Designing a small binder for an Ekhidna chemotaxis signal transduction protein

This site poses a problem of mixed chemistry: oily side chains lie among polar loops and exposed backbone groups. A binder must cover the oily patches without leaving polar atoms buried and unpaired.

Target sequence: MALGKNLKKQQLIASEKKKSPKKKVEKKKLIKKSSVKKKATEPGKAQIIGNFITEKEQKRKQELRKKFREEIESLSNQIVQFVVFNVGNEEYAVEIAKVSEVVSTPKLSEAPNSPAHVKGIASIRGKTFLAMDLRRKFVNKSEELCEYFLAVKAKDSPIGFLLNSLPVTLKTSGDNITSDVSMIDNTTGTSSYIKGLIQLDDRIIFYLDIDELVRSDHTVVVPDEFLK

Starting binder, a helical design of 82 residues: NDSDSDEELEFLRKILEKALKKLDEIEDNLNPEEKKQLKALKEFVEKVKEMEKNGEMPDELKKMILKLIFTAIVYFIQQVQQ

Structure prediction before any mutation:
């Protein structure tokens, strides 16, 4: 589907930086003594551990797809309500029950050195939200100001999606939702948090799983030096 | 909110404390731009502590934010040491 191709372009455009061909610059010494770069893992062991983690993650993703299929099947013959919003040229949806409110974007406390799509934290009437800009995650572009803040619940976590257009509600039959996301280009893994597709006559809307979207961004790898 | 959640939160606090100590150890060796970034990281940590004390943050959000901060600090340390 044409919609899945835009997800494929989330990778940062590192190659877009035209580096002037500065030959090796002898001046990179100002950084103090490089400490010995200890690889935390031995090459052979790292490969074995990586394969096991990869297999475990694949099994988890398969179980997740089964869960999504069962959830979508349970919506058969029911009217379901969504909040639909644009990210780039694509439409995305979350269950209306997951939406707390839509407000003007509050003042953000920026999170330094965070992934580009994690903008920081905000307080709305004393409640703290983690602010995310899905344009930076899905489209890799977000120089424009986002006027709207879609407050959602990821399990018990208040999350805000930064949007530059007002979300709208959609009421549709659960029969219009498929859990088959095989048409989405998954080279970047972005389909892992697409629970399904809402299929209307002339629209395909990406049904997001907020919990998996948030979980996939916050997997932490702890270097050994911090485990003692 | 089970006991497993409390254990994860305590673990995250411990590794964050260690990461902050590492930042203190390398601070004197940073150039001015890097010191500015370190100051921003520390100010963000203090903002999070302030919001946490005010009761504005459920435990699952705390865990997400602590993971975010820890990852940001580790990334910063790795960049400085390259």
């Amino acid at each position: 589907m044409a919609l899945g191709k835009n997800l494929k372009k989330q990778q940062l455009i590192a190659s877009e930086k035209k580096k002037s061909p500065k030959k090796k610059v002898e001046k990179k010494k100002l950084i103090k003594k490089s400490s010995v770069k200890k690889k935390a893992t031995e090459p052979g062991k790292a490969q074995i551990i990586g394969n096991f983690i990869t297999e475990k993650e694949q099994k988890r993703k398969q179980e997740l797809r089964k869960k999504f299929r069962e959830e979508i099947e349970s919506l058969s013959n029911q009217i379901v309500q969504f909040v639909v919003f644009n990210v780039g040229n694509e439409e995305y949806a979350v269950e209306i029950a997951k939406v707390s409110e839509v407000v003007s974007t509050p003042k953000l406390s920026e999170a330094p050195n965070s992934p580009a799509h994690v903008k920081g934290i905000a307080s709305i009437r004393g409640k703290t939200f983690l602010a995310m800009d899905l344009r930076r995650k899905f489209v890799n572009k977000s120089e424009e100001l986002c006027e709207y803040f879609l407050a959602v619940k990821a399990k018990d976590s208040p999350i805000g999606f930064l949007l530059n257009s007002l979300p709208v509600t959609l009421k549709t039959s659960g029969d219009n939702i498929t859990s088959d996301v095989s048409m989405i280009d998954n080279t970047t893994g972005t389909s892992s948090y697409i629970k399904g597709l809402i299929q209307l006559d002339d629209r395909i809307i990406f049904y997001l799983d907020i919990d998996e979207l948030v979980r996939s961004d916050h997997t932490v790898v702890v270097p050994d030096e911090f485990l003692k | 909110n089970d006991s497993d959640s409390d254990e994860e939160l305590e673990f995250l606090r411990k590794i964050l404390e260690k990461a902050l100590k590492k930042l203190d150890e390398i601070e004197d060796n940073l150039n001015p731009e890097e010191k500015k970034q370190l100051k921003a990281l520390k100010e963000f940590v203090e903002k999070v502590k302030e919001m946490e004390k005010n009761g504005e943050m459920p435990d699952e959000l705390k865990k997400m934010i602590l993971k975010l901060i820890f990852t940001a600090i580790v990334y910063f340390i790795q960049q400085v040491q390259q």

All structures and binding effects here are computed predictions, not measurements. Residues spelled out in full belong to the binder, and three-letter names belong to the target unless marked otherwise. Each variant is built on and compared with the running best, initially the starting binder.

1. Q: Lysine 18 lies against Phe226 and hydrogen-bonds to the Lys228 backbone, while glutamate 60 grazes Asp156 and Ser157. Does changing lysine 18 to proline and glutamate 60 to methionine strengthen binding? A: No, predicted binding gets weaker. Methionine meets Asp156, but proline makes no lasting contact, and phenylalanine 70 loses Val222, Pro223 and Phe226. Proline may distort the first helix.

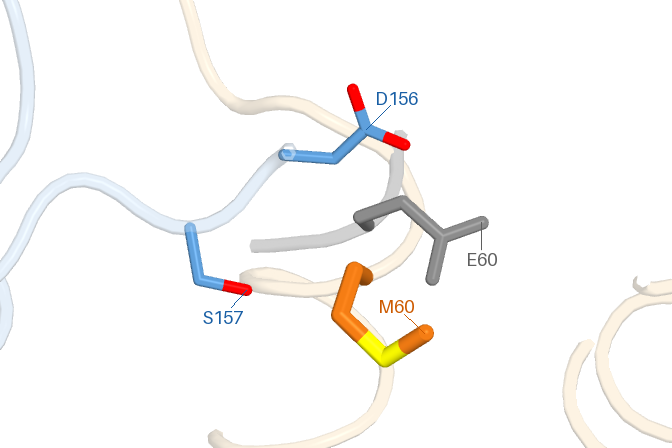
Glutamate 60 to methionine beside Asp156 and Ser157, with the old side chain gray, the new one orange and target residues blue. Each close-up shows one of several predicted models, with close polar atoms joined by dashes; the description keeps to bonds found in a majority of the models.

2. Q: Phenylalanine 44 covers Ser109 through Pro112 and Ile121; valine 74 touches Pro223 and Phe226. Is changing phenylalanine 44 to tyrosine and valine 74 to isoleucine an improvement or a regression? A: A large predicted regression. Both keep most contacts, though tyrosine loses Ser109 and glutamate 56 loses a hydrogen bond to Thr128. These small shifts do not clearly explain the drop.

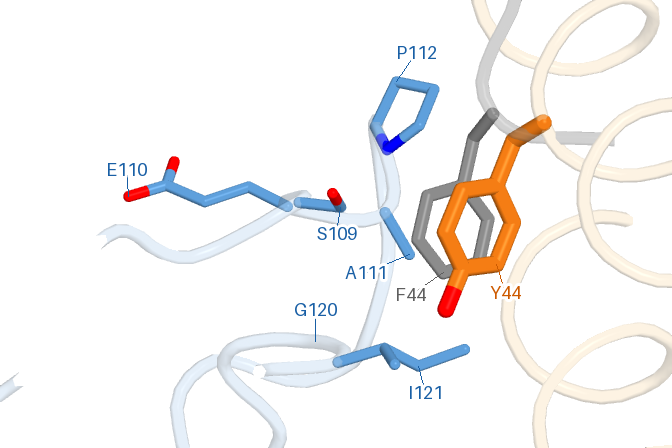
Phenylalanine 44 to tyrosine, with Ser109 through Pro112 and Ile121.

3. Q: Alanine 19 touches Phe226, and methionine 64, on the third helix, touches Val214. How does changing alanine 19 to serine and methionine 64 to leucine affect binding? A: It boosts predicted binding, and both changes carry forward. Serine retains Phe226, while leucine keeps Val214 and adds His218. Branched leucine may fit more snugly, though neither change is tested alone.

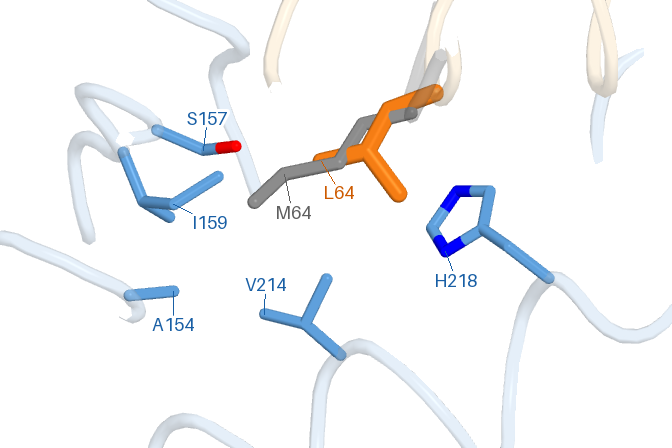
Methionine 64 to leucine, with Ile159, Val214 and His218.

4. Q: Methionine 57, in a loop, rests on Thr128, and isoleucine 77 skims Phe226. Suppose we change methionine 57 to serine and isoleucine 77 to glutamine. What happens? A: Predicted binding weakens greatly, and the binder cannot be placed reliably. Replacing two oily side chains with polar ones may undermine the interface or the binder's fold.

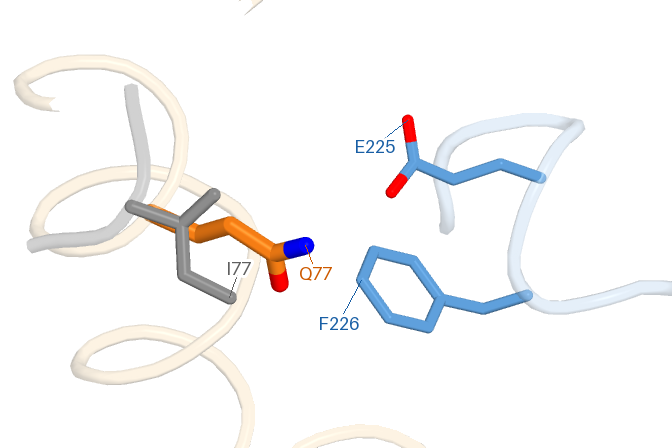
Isoleucine 77 to glutamine near Glu225 and Phe226, overlaid on the earlier design's pose.

5. Q: Isoleucine 65 contacts Ile121, and lysine 67 lies along His218 and Val220. Would changing isoleucine 65 to serine and lysine 67 to tyrosine make binding tighter or looser? A: Far looser, the prediction says, with no trustworthy bound arrangement. Serine probably leaves Ile121 poorly covered, and tyrosine's ring may fit badly.

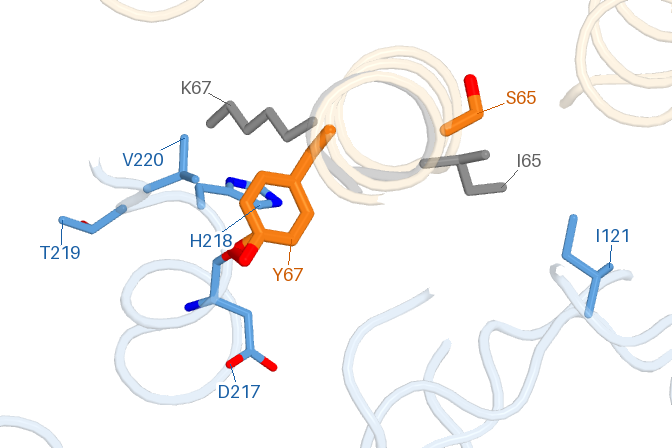
Lysine 67 to tyrosine and isoleucine 65 to serine, with Ile121, His218 and Val220.

6. Q: Lysine 22 brushes Glu225 and Phe226, valine 48 brushes Ile121, and isoleucine 77 brushes Phe226. Does changing lysine 22 to asparagine, valine 48 to alanine and isoleucine 77 to leucine strengthen binding? A: No, modeled binding gets much weaker. Asparagine and leucine make no stable contact, and alanine still grazes Ile121. Phenylalanine 11 and isoleucine 15 lose Val222, suggesting that these peripheral residues help position the first helix.

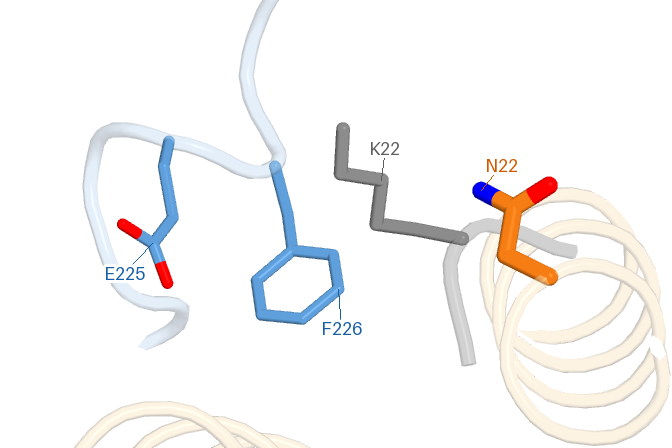
Lysine 22 to asparagine, with Glu225 and Phe226.

7. Q: Lysine 22 skirts Glu225 and Phe226; glutamate 60 meets Asp156 and Ser157; phenylalanine 70 spans Val220, Val222, Pro223 and Phe226. Is changing lysine 22 to glutamate, glutamate 60 to aspartate and phenylalanine 70 to leucine an improvement or a regression? A: A predicted regression. The binder shifts, position 22 loses contact, and leucine keeps only Phe226. Lost coverage and repulsion between the new aspartate and Asp156 may both contribute.

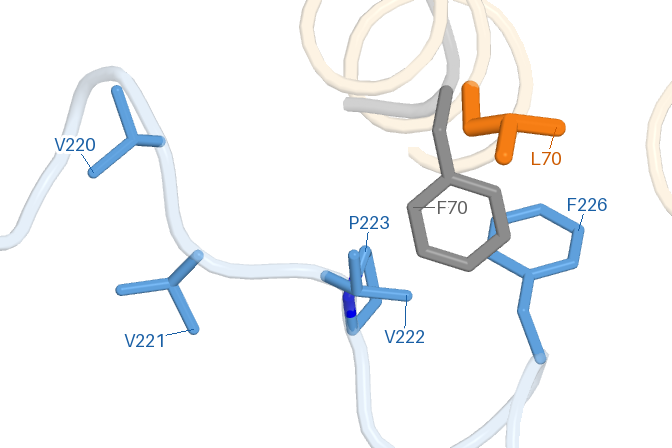
Phenylalanine 70 to leucine, with Val220, Val222, Pro223 and Phe226.

8. Q: Leucine 41 rests on Pro112, and leucine 61 touches Thr128, Ser157 and Pro158. How does changing leucine 41 to valine and leucine 61 to alanine affect binding? A: It severely erodes predicted binding, leaving the binder's placement uncertain. Alanine is probably too short to bridge those three partners, and valine is less suited to a helix.

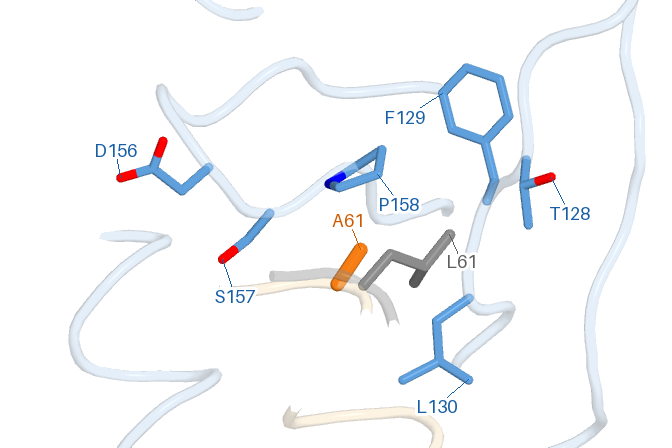
Leucine 61 to alanine, with Thr128, Ser157 and Pro158.

9. Q: Alanine 40 touches Pro112, proline 58 touches Pro158, and phenylalanine 70 covers the Val220 to Phe226 patch. Suppose we change alanine 40 to arginine, proline 58 to arginine and phenylalanine 70 to valine. What follows? A: Binding is expected to weaken sharply. Arginine 40 retains Pro112, and arginine 58 forms a salt bridge with Asp156 but approaches positively charged Lys127. Valine only grazes Val220, a loss of coverage that plausibly outweighs the bridge.

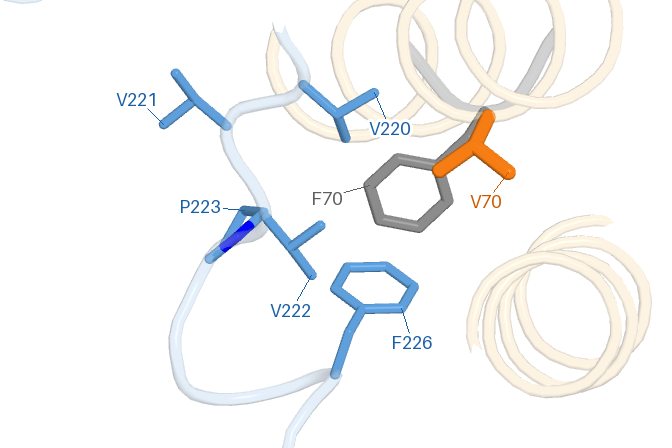
Phenylalanine 70 to valine, with Val220, Val222, Pro223 and Phe226.

10. Q: Isoleucine 15 touches Val222, isoleucine 65 touches Ile121, and leucine 68 meets Val118, Leu130 and His218. Would changing isoleucine 15 to aspartate, isoleucine 65 to lysine and leucine 68 to phenylalanine tighten or loosen binding? A: It greatly loosens modeled binding, and no dependable complex emerges. Burying charges against oily partners is probably costly, and the ring may crowd its neighbors.

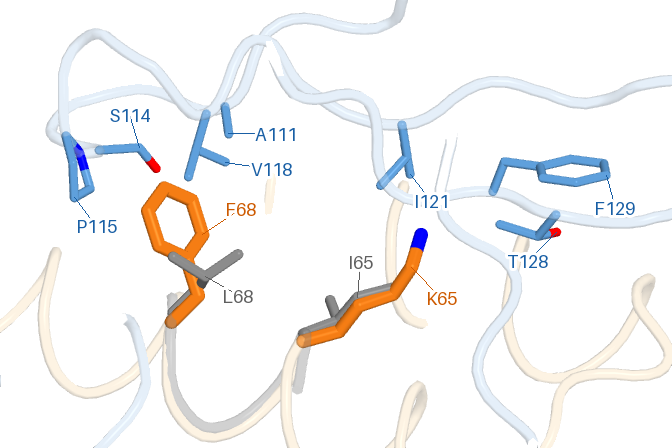
Leucine 68 to phenylalanine and isoleucine 65 to lysine near Val118 and Ile121, overlaid on the earlier design's pose.

11. Q: Leucine 41 and phenylalanine 44 share Pro112, the latter also reaching Glu110, Ala111 and Ile121; methionine 57 touches Thr128. Does changing leucine 41 to serine, phenylalanine 44 to asparagine and methionine 57 to threonine strengthen binding? A: No, predicted binding gets far weaker, with no clear docking position. The smaller polar replacements probably cover too little surface.

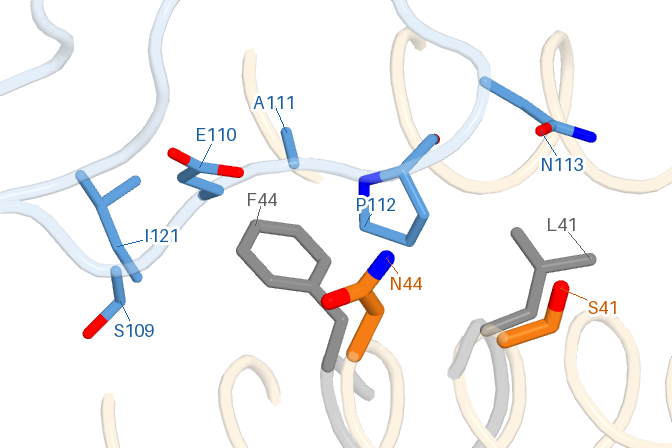
Phenylalanine 44 to asparagine and leucine 41 to serine near Pro112 and Ile121, overlaid on the earlier design's pose.

12. Q: Leucine 61 bridges Thr128, Ser157 and Pro158; leucine 64 meets Val214 and His218; phenylalanine 70 covers the Val220 to Phe226 patch. Is changing leucine 61 to glycine, leucine 64 to valine and phenylalanine 70 to tyrosine an improvement or a regression? A: A large computed regression, without a credible bound structure. Glycine and valine may both leave gaps and destabilize the third helix, so tyrosine's role is unclear.

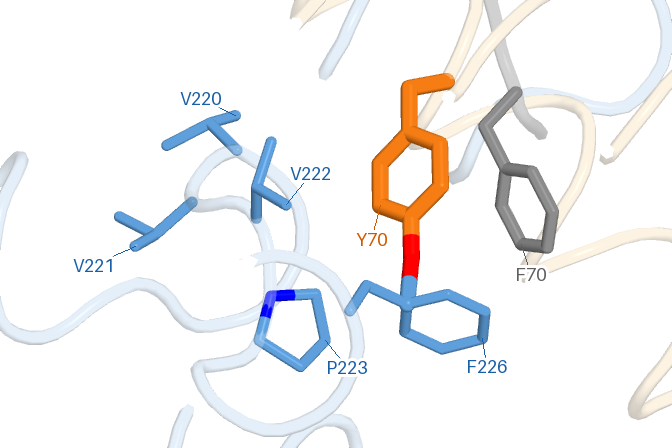
Phenylalanine 70 to tyrosine, with Val220, Val222, Pro223 and Phe226.

13. Q: Threonine 71 lightly contacts Gln47 and Val220, and alanine 72 touches Asn113. How does changing threonine 71 to asparagine and alanine 72 to glycine affect binding? A: It boosts predicted binding, and both changes are kept. Asparagine hydrogen-bonds to the Thr219 backbone, and glycine's backbone bonds to Asn113. Pairing these polar loop groups likely helps.

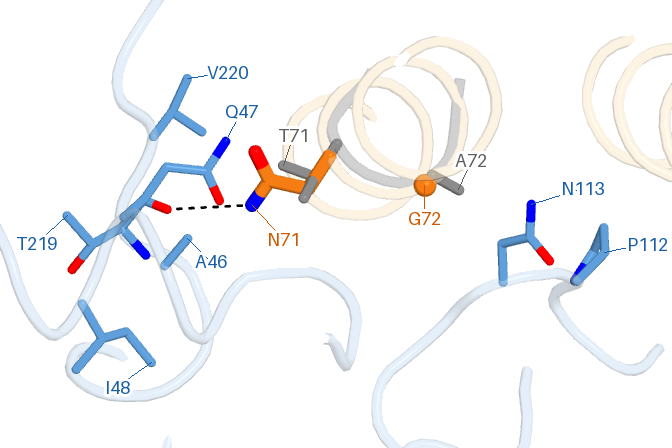
Threonine 71 to asparagine and alanine 72 to glycine, with Gln47, Asn113, Thr219 and Val220.

14. Q: Leucine 41 touches Pro112; methionine 51 covers Ile121 through Ser123 and Thr128; leucine 68 now meets Ala111, Ser114 and Val118. Suppose we change leucine 41 to histidine, methionine 51 to asparagine and leucine 68 to isoleucine. What happens? A: Predicted binding improves, and all three carry forward. Histidine keeps Pro112 and hydrogen-bonds to Asn113, while glycine 72 loses its bond there. Asparagine bonds to Thr128, and isoleucine contacts Val118, Leu130 and His218. Matching polar to polar and oily to oily may explain the shared gain.

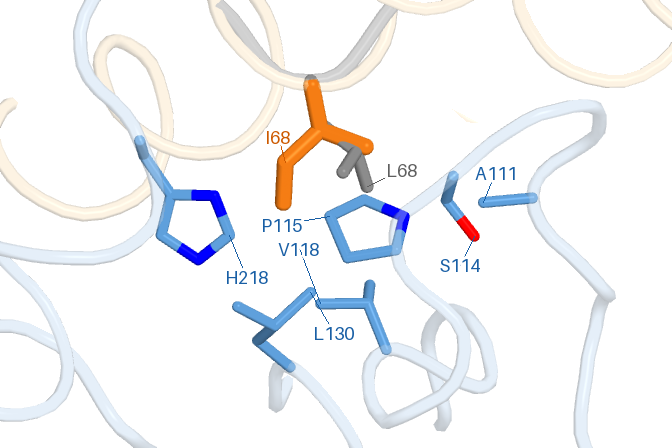
Leucine 68 to isoleucine, with Ala111, Ser114, Val118, Leu130 and His218.

15. Q: Methionine 57 touches Thr128, and tyrosine 75 touches Asn113. Would changing methionine 57 to isoleucine and tyrosine 75 to leucine make binding tighter or looser? A: Neither; it is predicted to bind about as well, so the running best stands. Both replacements keep their partners. Glutamate 56 gains hydrogen bonds to Ser123 and Thr128, perhaps offsetting its lost backbone bond with Gly126 and histidine 41's with Asn113.

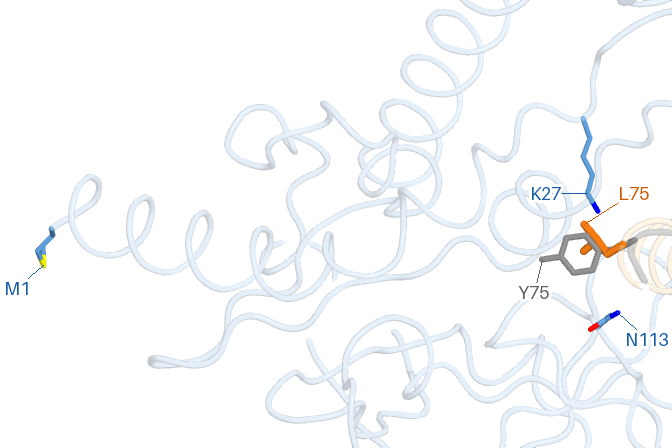
Tyrosine 75 to leucine, with Asn113.

The overall best is variant 14, which accumulates the changes from variants 3, 13 and 14. Its interface is modeled with confidence, and it is predicted to bind far better than the starting binder.

Final sequence: NDSDSDEELEFLRKILEKSLKKLDEIEDNLNPEEKKQLKAHKEFVEKVKENEKNGEMPDELKKLILKIIFNGIVYFIQQVQQ

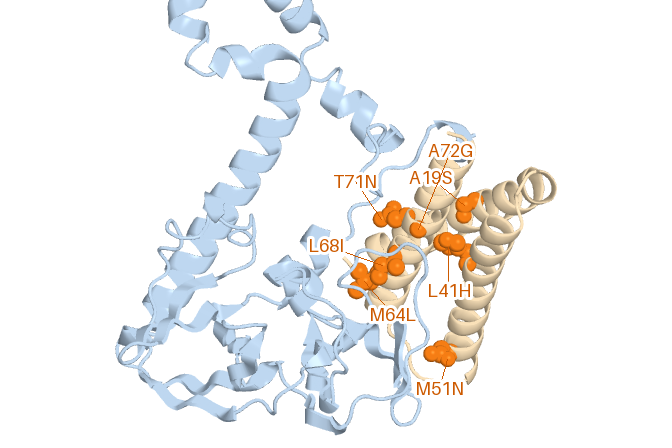
The final complex, with the target pale blue, the binder pale orange and side chains that differ from the start as orange spheres.

The predictions favor an oily center with well-paired polar edges, though grouped changes leave each position's share uncertain. On the binder, keep phenylalanine 44 over Pro112 and Ile121, and phenylalanine 70 over Val220 to Phe226, with phenylalanine 11 and isoleucine 15 on Val222. Leucine 61, leucine 64, isoleucine 65 and isoleucine 68 supply the aliphatic bulk facing Pro158, Val214, Ile121 and Leu130. Position 57 suits methionine or isoleucine.

At the edges, the models favor hydrogen-bonding side chains: lysine 18 for the Phe226 and Lys228 backbone, histidine 41 for Asn113, asparagine 51 for Thr128 and asparagine 71 for the Thr219 backbone. They argue against shrinking the central side chains, placing charges on oily patches, adding proline within the first helix, or assuming that a lightly touching residue is free to change.